# Mutating a helical minibinder against a bacterial reductase

The target is a bacterial reductase, or possibly one domain of it, and the binder is a 70-residue, three-helix miniprotein.

Target sequence: MKNEALKIGIILGSTRPGRVSPQVGNWVKEIAEKRGDAYYEIVDLADYKLPFLGEPGGEKQEKAWSEKIDSLDGFVFITAEYNHSISGVLKNALDLIRTEWNDKAAGIVSYGSTGGARAAEHLRGILGELHVADVRIHPTLSIFTDFQNFNQFKPAELHLNNINGMLDQVITWSAALKTIRV

Starting binder sequence: LTRQEREDERFNARTLRENMAGMSRERRIAYLESLQRIVAEGQGQLEERDDRIAARAFLRVAARMLAELS

All structures here are modeled, and every binding outcome is a prediction drawn from them rather than a measurement.

The starting design sits mostly on target loops. On its first helix, E7 forms a salt bridge with target R118, D8 and F11 lie against target T114, and T15 and N19 meet target T145. Binder V39, on the second helix, joins A54, A55 and F58, on the third, around target F144. In the loop between these helices, L46 touches target F150, while nearby D51 hydrogen-bonds to target S113.

## I38Q

Binding after I38Q is predicted to be better than that of the starting design. The second-helix isoleucine has no steady target contact, whereas glutamine hydrogen-bonds to the backbone of target F147. Binder L35 also settles against target T145, and the E7 salt bridge is lost. A polar amide plausibly suits exposed loop backbone better than a hydrocarbon does. Q38 is carried forward.

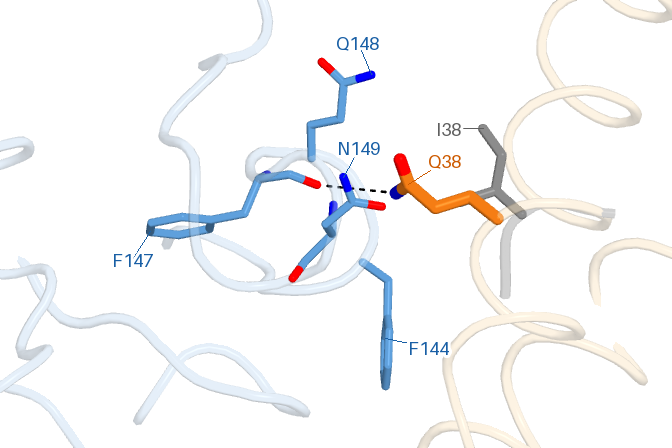
I38Q beside target F144, F147, Q148 and N149, with the old side chain in gray, the new one in orange and target residues in blue. Throughout, dashed lines are the polar contacts of just the one model drawn; some don't hold up in repeat predictions, and the text doesn't count them.

## D50L

The computed effect of D50L on binding is unfavorable. At this third-helix position, both aspartate and leucine only graze target S113, and binder N19 stops packing against target L158. These contacts do little to explain the decline. D50 stays.

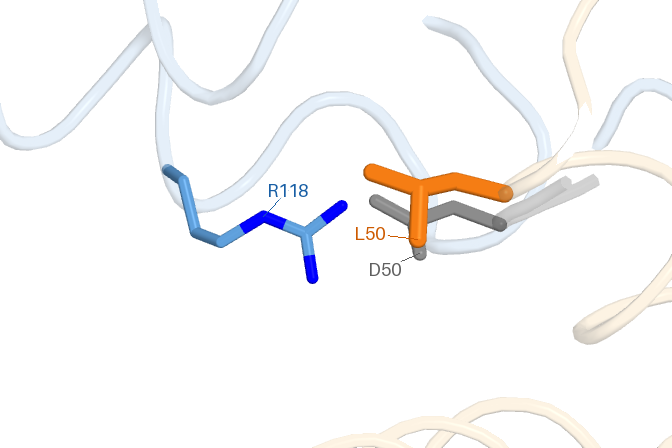
D50L near target R118.

## Q38D

Once Q38D is in the sequence, affinity is expected to be about unchanged. The shorter aspartate gives up the hydrogen bond to target F147 and finds no steady replacement. That bond alone therefore seems insufficient to explain the advantage over isoleucine, and polarity may matter more. Q38 is retained.

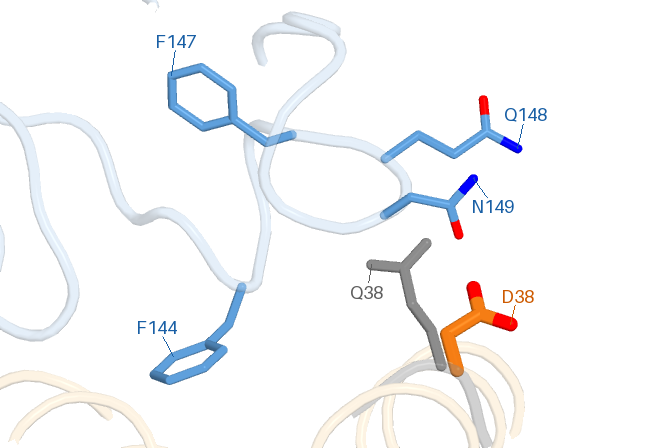
Q38D beside target F144, F147, Q148 and N149.

## D50K and F58L

Put simply, D50K with F58L makes the modeled binder hold on far less tightly. K50 only brushes target E81 and S113. On the same helix, F58 spans target F144 and T145, but the smaller leucine reaches only F144. The E7 salt bridge returns without rescuing the variant. Either mutation could be responsible, and neither is kept.

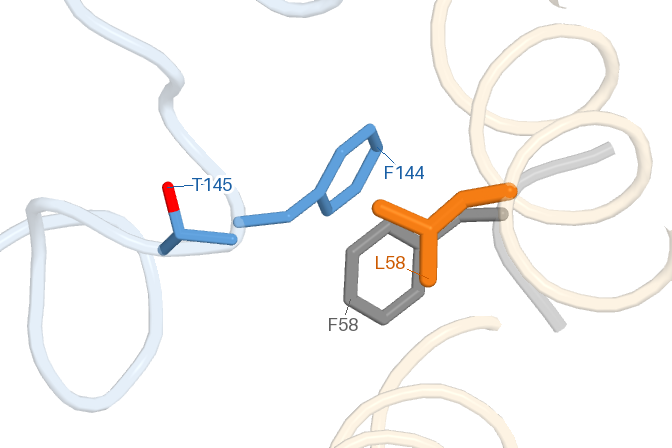
F58L beside target F144 and T145.

## A54Y and F58H

Next to the best design so far, the A54Y and F58H variant is predicted to bind far worse. The original third-helix residues both contact target F144, but the variant has no reliable modeled placement, so its contacts are unknown. Tyrosine may overfill the alanine's space, or histidine may be too polar for this patch. Both are discarded.

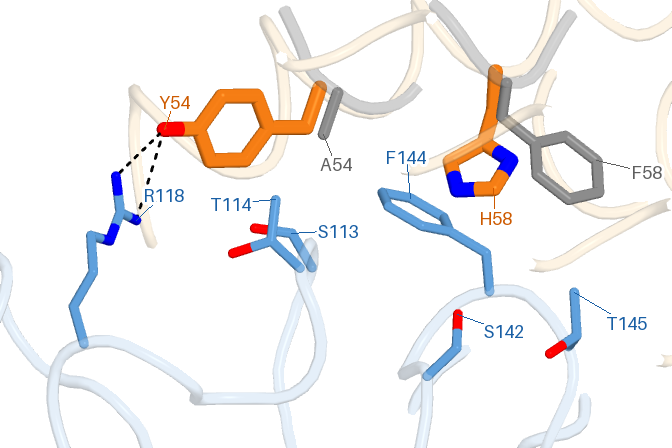
A54Y and F58H with target S113, T114, R118, S142, F144 and T145.

## L16H and A55F

Predicted binding after L16H and A55F is far worse than that of the best design so far. Beforehand, first-helix L16 skims target T145 and third-helix A55 rests on target F144. Afterward, the binder cannot be placed with confidence. Crowding by the new phenylalanine is a plausible cause, though L16H may contribute. Neither is carried forward.

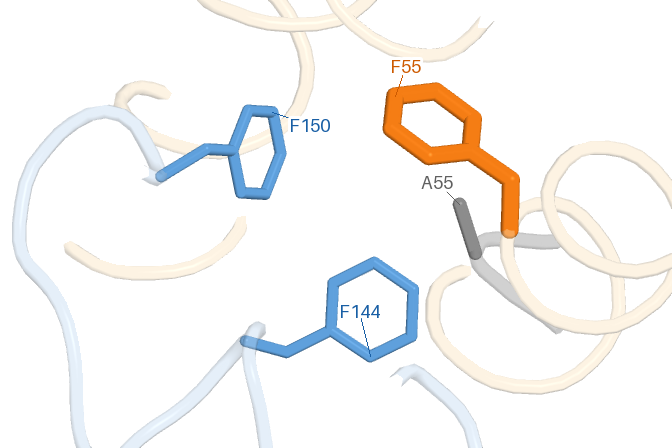
A55F near target F144 and F150.

## F11W and L46F

For F11W with L46F, the computed verdict is favorable. W11 covers the same target residues as F11 (T114, G115 and S142) with a broader ring. In the binder's loop, F46 keeps the contact with target F150 and extends to F144. Binder E48 gains packing and a backbone hydrogen bond at target N83, although D50 now lies near the like-charged target E81. Added aromatic surface probably helps, but the credit cannot be divided. Both mutations are kept.

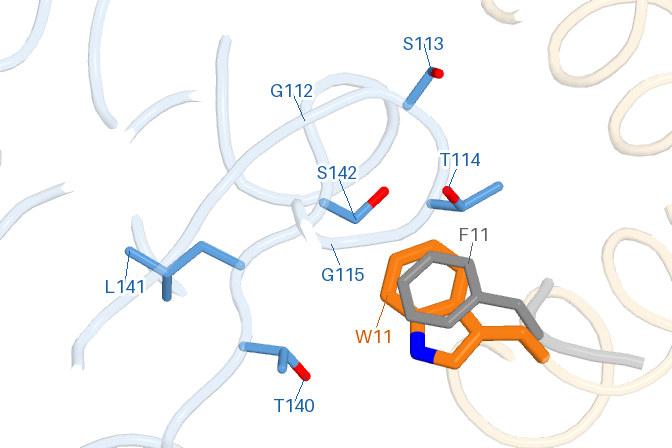
F11W beside target S113, T114, G115, T140 and S142.

## L35Y and F46W

With L35Y and F46W in place, affinity is expected to be far lower. Second-helix L35 touches target T145, and tyrosine adds a hydrogen bond to its backbone and packing against F144. W46 meets the same two target phenylalanines as F46, while binder E48 loses its hold on target N83. The contacts leave so large a decline unexplained, though the bulkier rings may strain the fit. The pair is dropped.

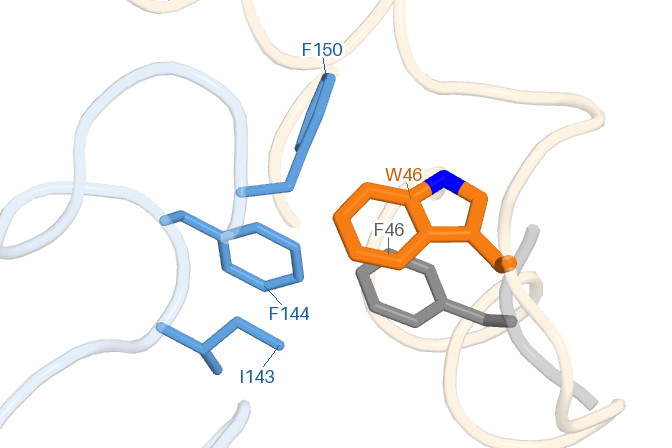
F46W beside target I143, F144 and F150.

## Q45M and F58L

In short, Q45M with F58L is predicted to loosen the binder's grip greatly. At the end of the second helix, methionine lies against target F150 just as glutamine does. L58 again misses target T145, and binder E48 and D50 lose their hydrogen bonds to target N83 and H84. Suspicion falls on F58L, now seen with two different partners, but it is not isolated. Neither mutation stays.

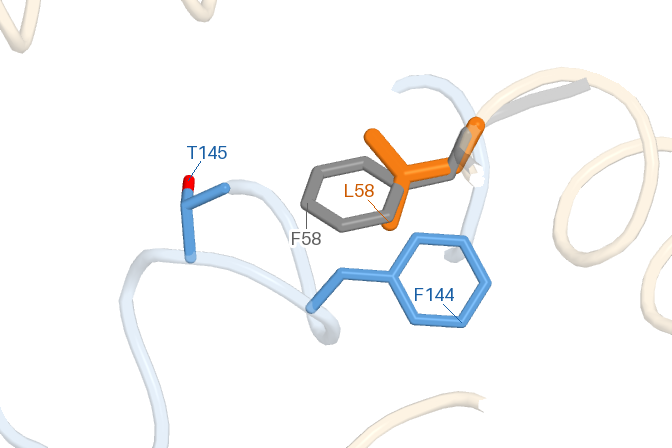
F58L with target F144 and T145.

## W11M and F46L

Compared with the best design so far, the W11M and F46L variant binds worse in the model. Methionine merely grazes target T114, giving up the tryptophan's coverage of G115 and S142. Leucine keeps target F150 but loses F144, and neighboring binder residues Q45 and E48 lose contacts too. The result supports the value of rings at these positions, without separating them. W11 and F46 remain.

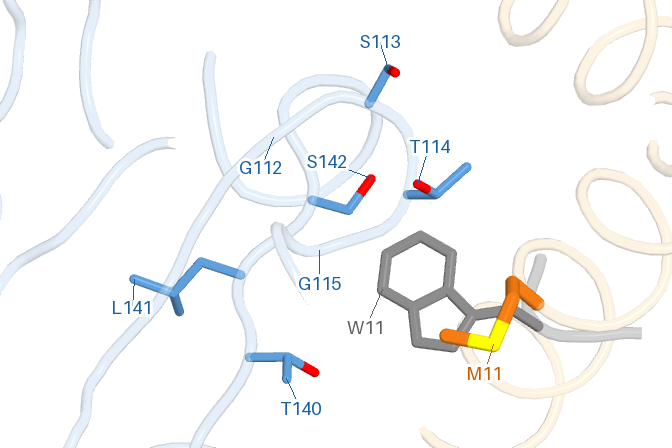
W11M beside target S113, T114, G115, T140 and S142.

## N12Q and R56G

Binding after N12Q and R56G is predicted to exceed that of the best design so far. First-helix N12 only just reaches target S113 and F144. Glutamine, one methylene longer, hydrogen-bonds to the S113 backbone and packs against F144. Binder D50 also comes to rest against target R118. Third-helix position 56 has no steady target contact as either arginine or glycine. Glutamine's reach is the more visible explanation, but R56G could act indirectly. Both are carried forward.

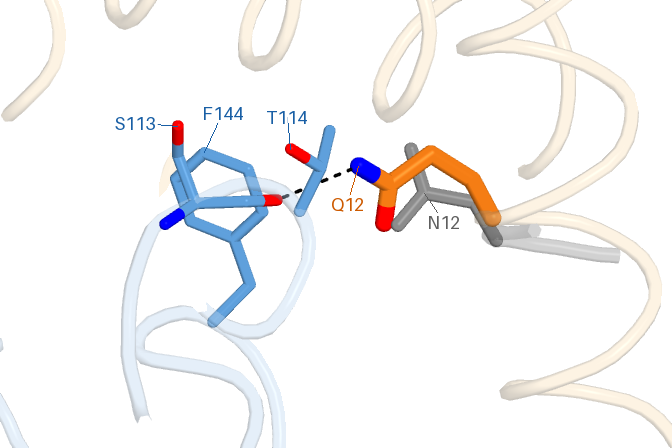
N12Q beside target S113, T114 and F144.

## A54L and A55E

The computed effect of A54L with A55E is strongly unfavorable. L54 keeps target S113 but loses F144, and E55 puts a carboxylate against target F144 and F150. The binder shifts, and its Q38 loses the contacts it has by now formed with target Q148, N149 and F150. Small side chains here probably let the third helix sit close, and a charge suits the aromatic surface poorly. Both alanines stay.

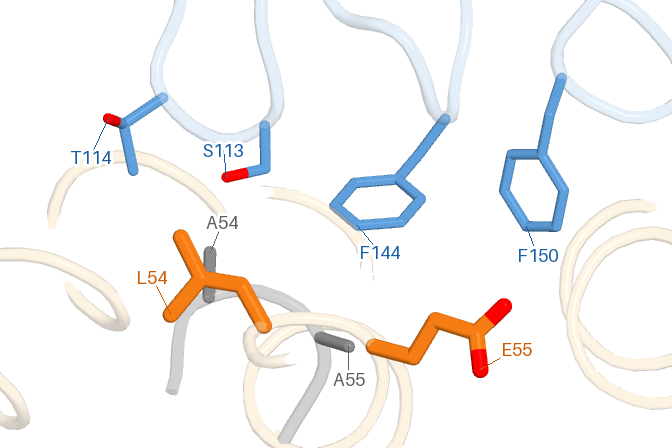
A54L and A55E with target S113, T114, F144 and F150.

## L35V and Q38Y

Once L35V and Q38Y are introduced, affinity is expected to fall sharply. The shorter valine no longer reaches target T145. Tyrosine packs broadly along the target loop and hydrogen-bonds to the backbone of F147, N149 and F150, but lacks glutamine's bond to Q148. Binder D8 replaces D50 as the salt-bridge partner of target R118. The contacts do not readily account for so steep a loss, and both mutations are set aside.

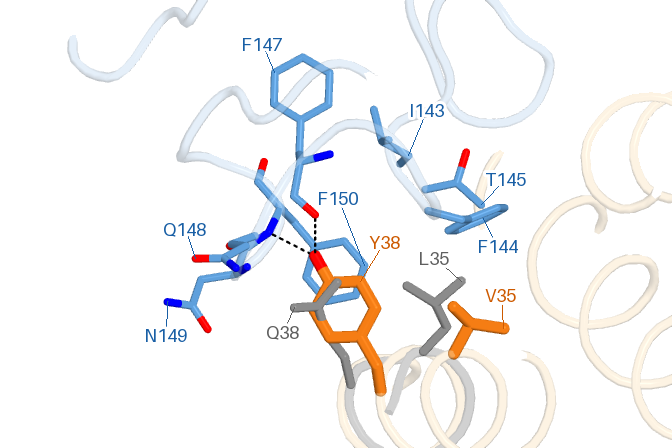
Q38Y and L35V with target F144, T145, F147, Q148, N149 and F150.

## G42Y and F58L

Put simply, G42Y with F58L makes the modeled binder adhere much less tightly. Second-helix G42 scarcely meets target F150. Tyrosine packs against it, but binder Q38 loses its hydrogen bonds to target F147 and Q148. L58 once more fails to reach target T145. Its recurrence suggests that the ring of F58 matters, although Y42 may do harm of its own. Neither is kept.

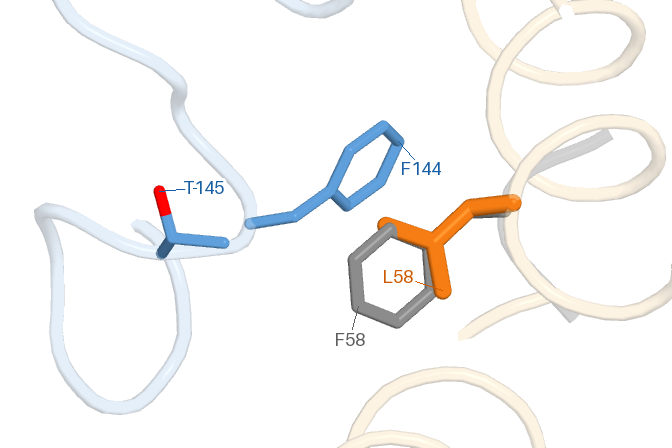
F58L next to target F144 and T145.

## D8E and T15I

Next to the best design so far, the D8E and T15I variant is predicted to bind worse. On the first helix, E8 retains aspartate's packing against target T114 and adds a hydrogen bond. T15, by now only brushing target S142 and T145, becomes an isoleucine that brushes T145 alone. Binder Q38 slips off target F150. These small changes offer no clear cause, and both mutations are dropped.

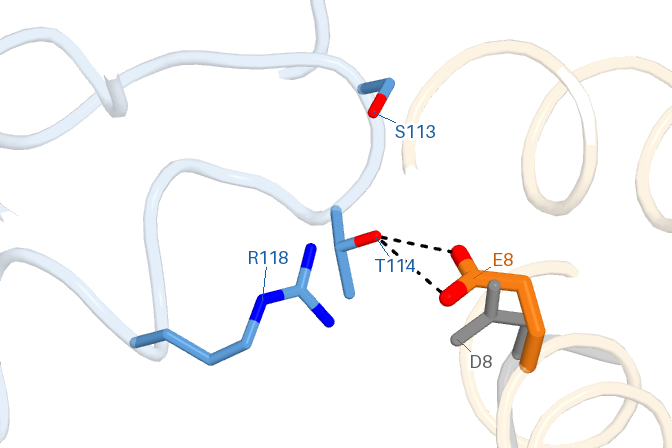
D8E beside target S113, T114 and R118.

## What the target wants from a binder

The best design overall carries F11W, N12Q, I38Q, L46F and R56G. It is predicted to bind far better than the starting design, with a confidently modeled interface.

Final binder sequence: LTRQEREDERWQARTLRENMAGMSRERRIAYLESLQRQVAEGQGQFEERDDRIAAGAFLRVAARMLAELS

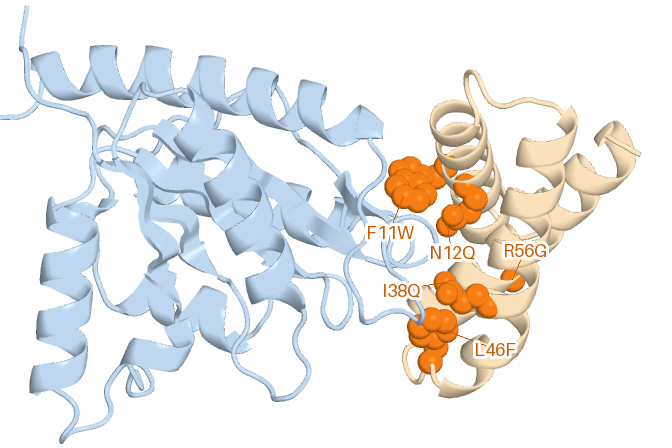
The final complex, with the target in pale blue, the binder in pale orange and side chains that differ from the start as orange spheres.

The predictions favor a close, largely nonpolar fit around target F144, T145 and F150. The binder supplies phenylalanines at 46 and 58, alanines at 54 and 55, and aliphatic side chains at L35 and V39. A broad ring at 11, tryptophan here, covers target T114, G115 and S142. Much of this evidence comes from paired mutations, so individual preferences remain inferences.

Around that core, the models favor polar residues. Binder Q12 reaches the backbone of target S113, and Q38 meets the target loop from F147 to F150, although aspartate did about as well at 38 when tried. Binder D50 pairs with target R118 and H84, while E48, D51 and N19 hydrogen-bond to target N83, S113 and T145, respectively.

The predictions argue against bulk or charge at 54 and 55, giving up the phenylalanine at 58, removing the rings at 11 and 46 together, and putting leucine at 50. They also discourage adding rings simply to gain contact: variants with tyrosine at 35, 38 or 42 make new interactions, yet all are predicted to bind far worse.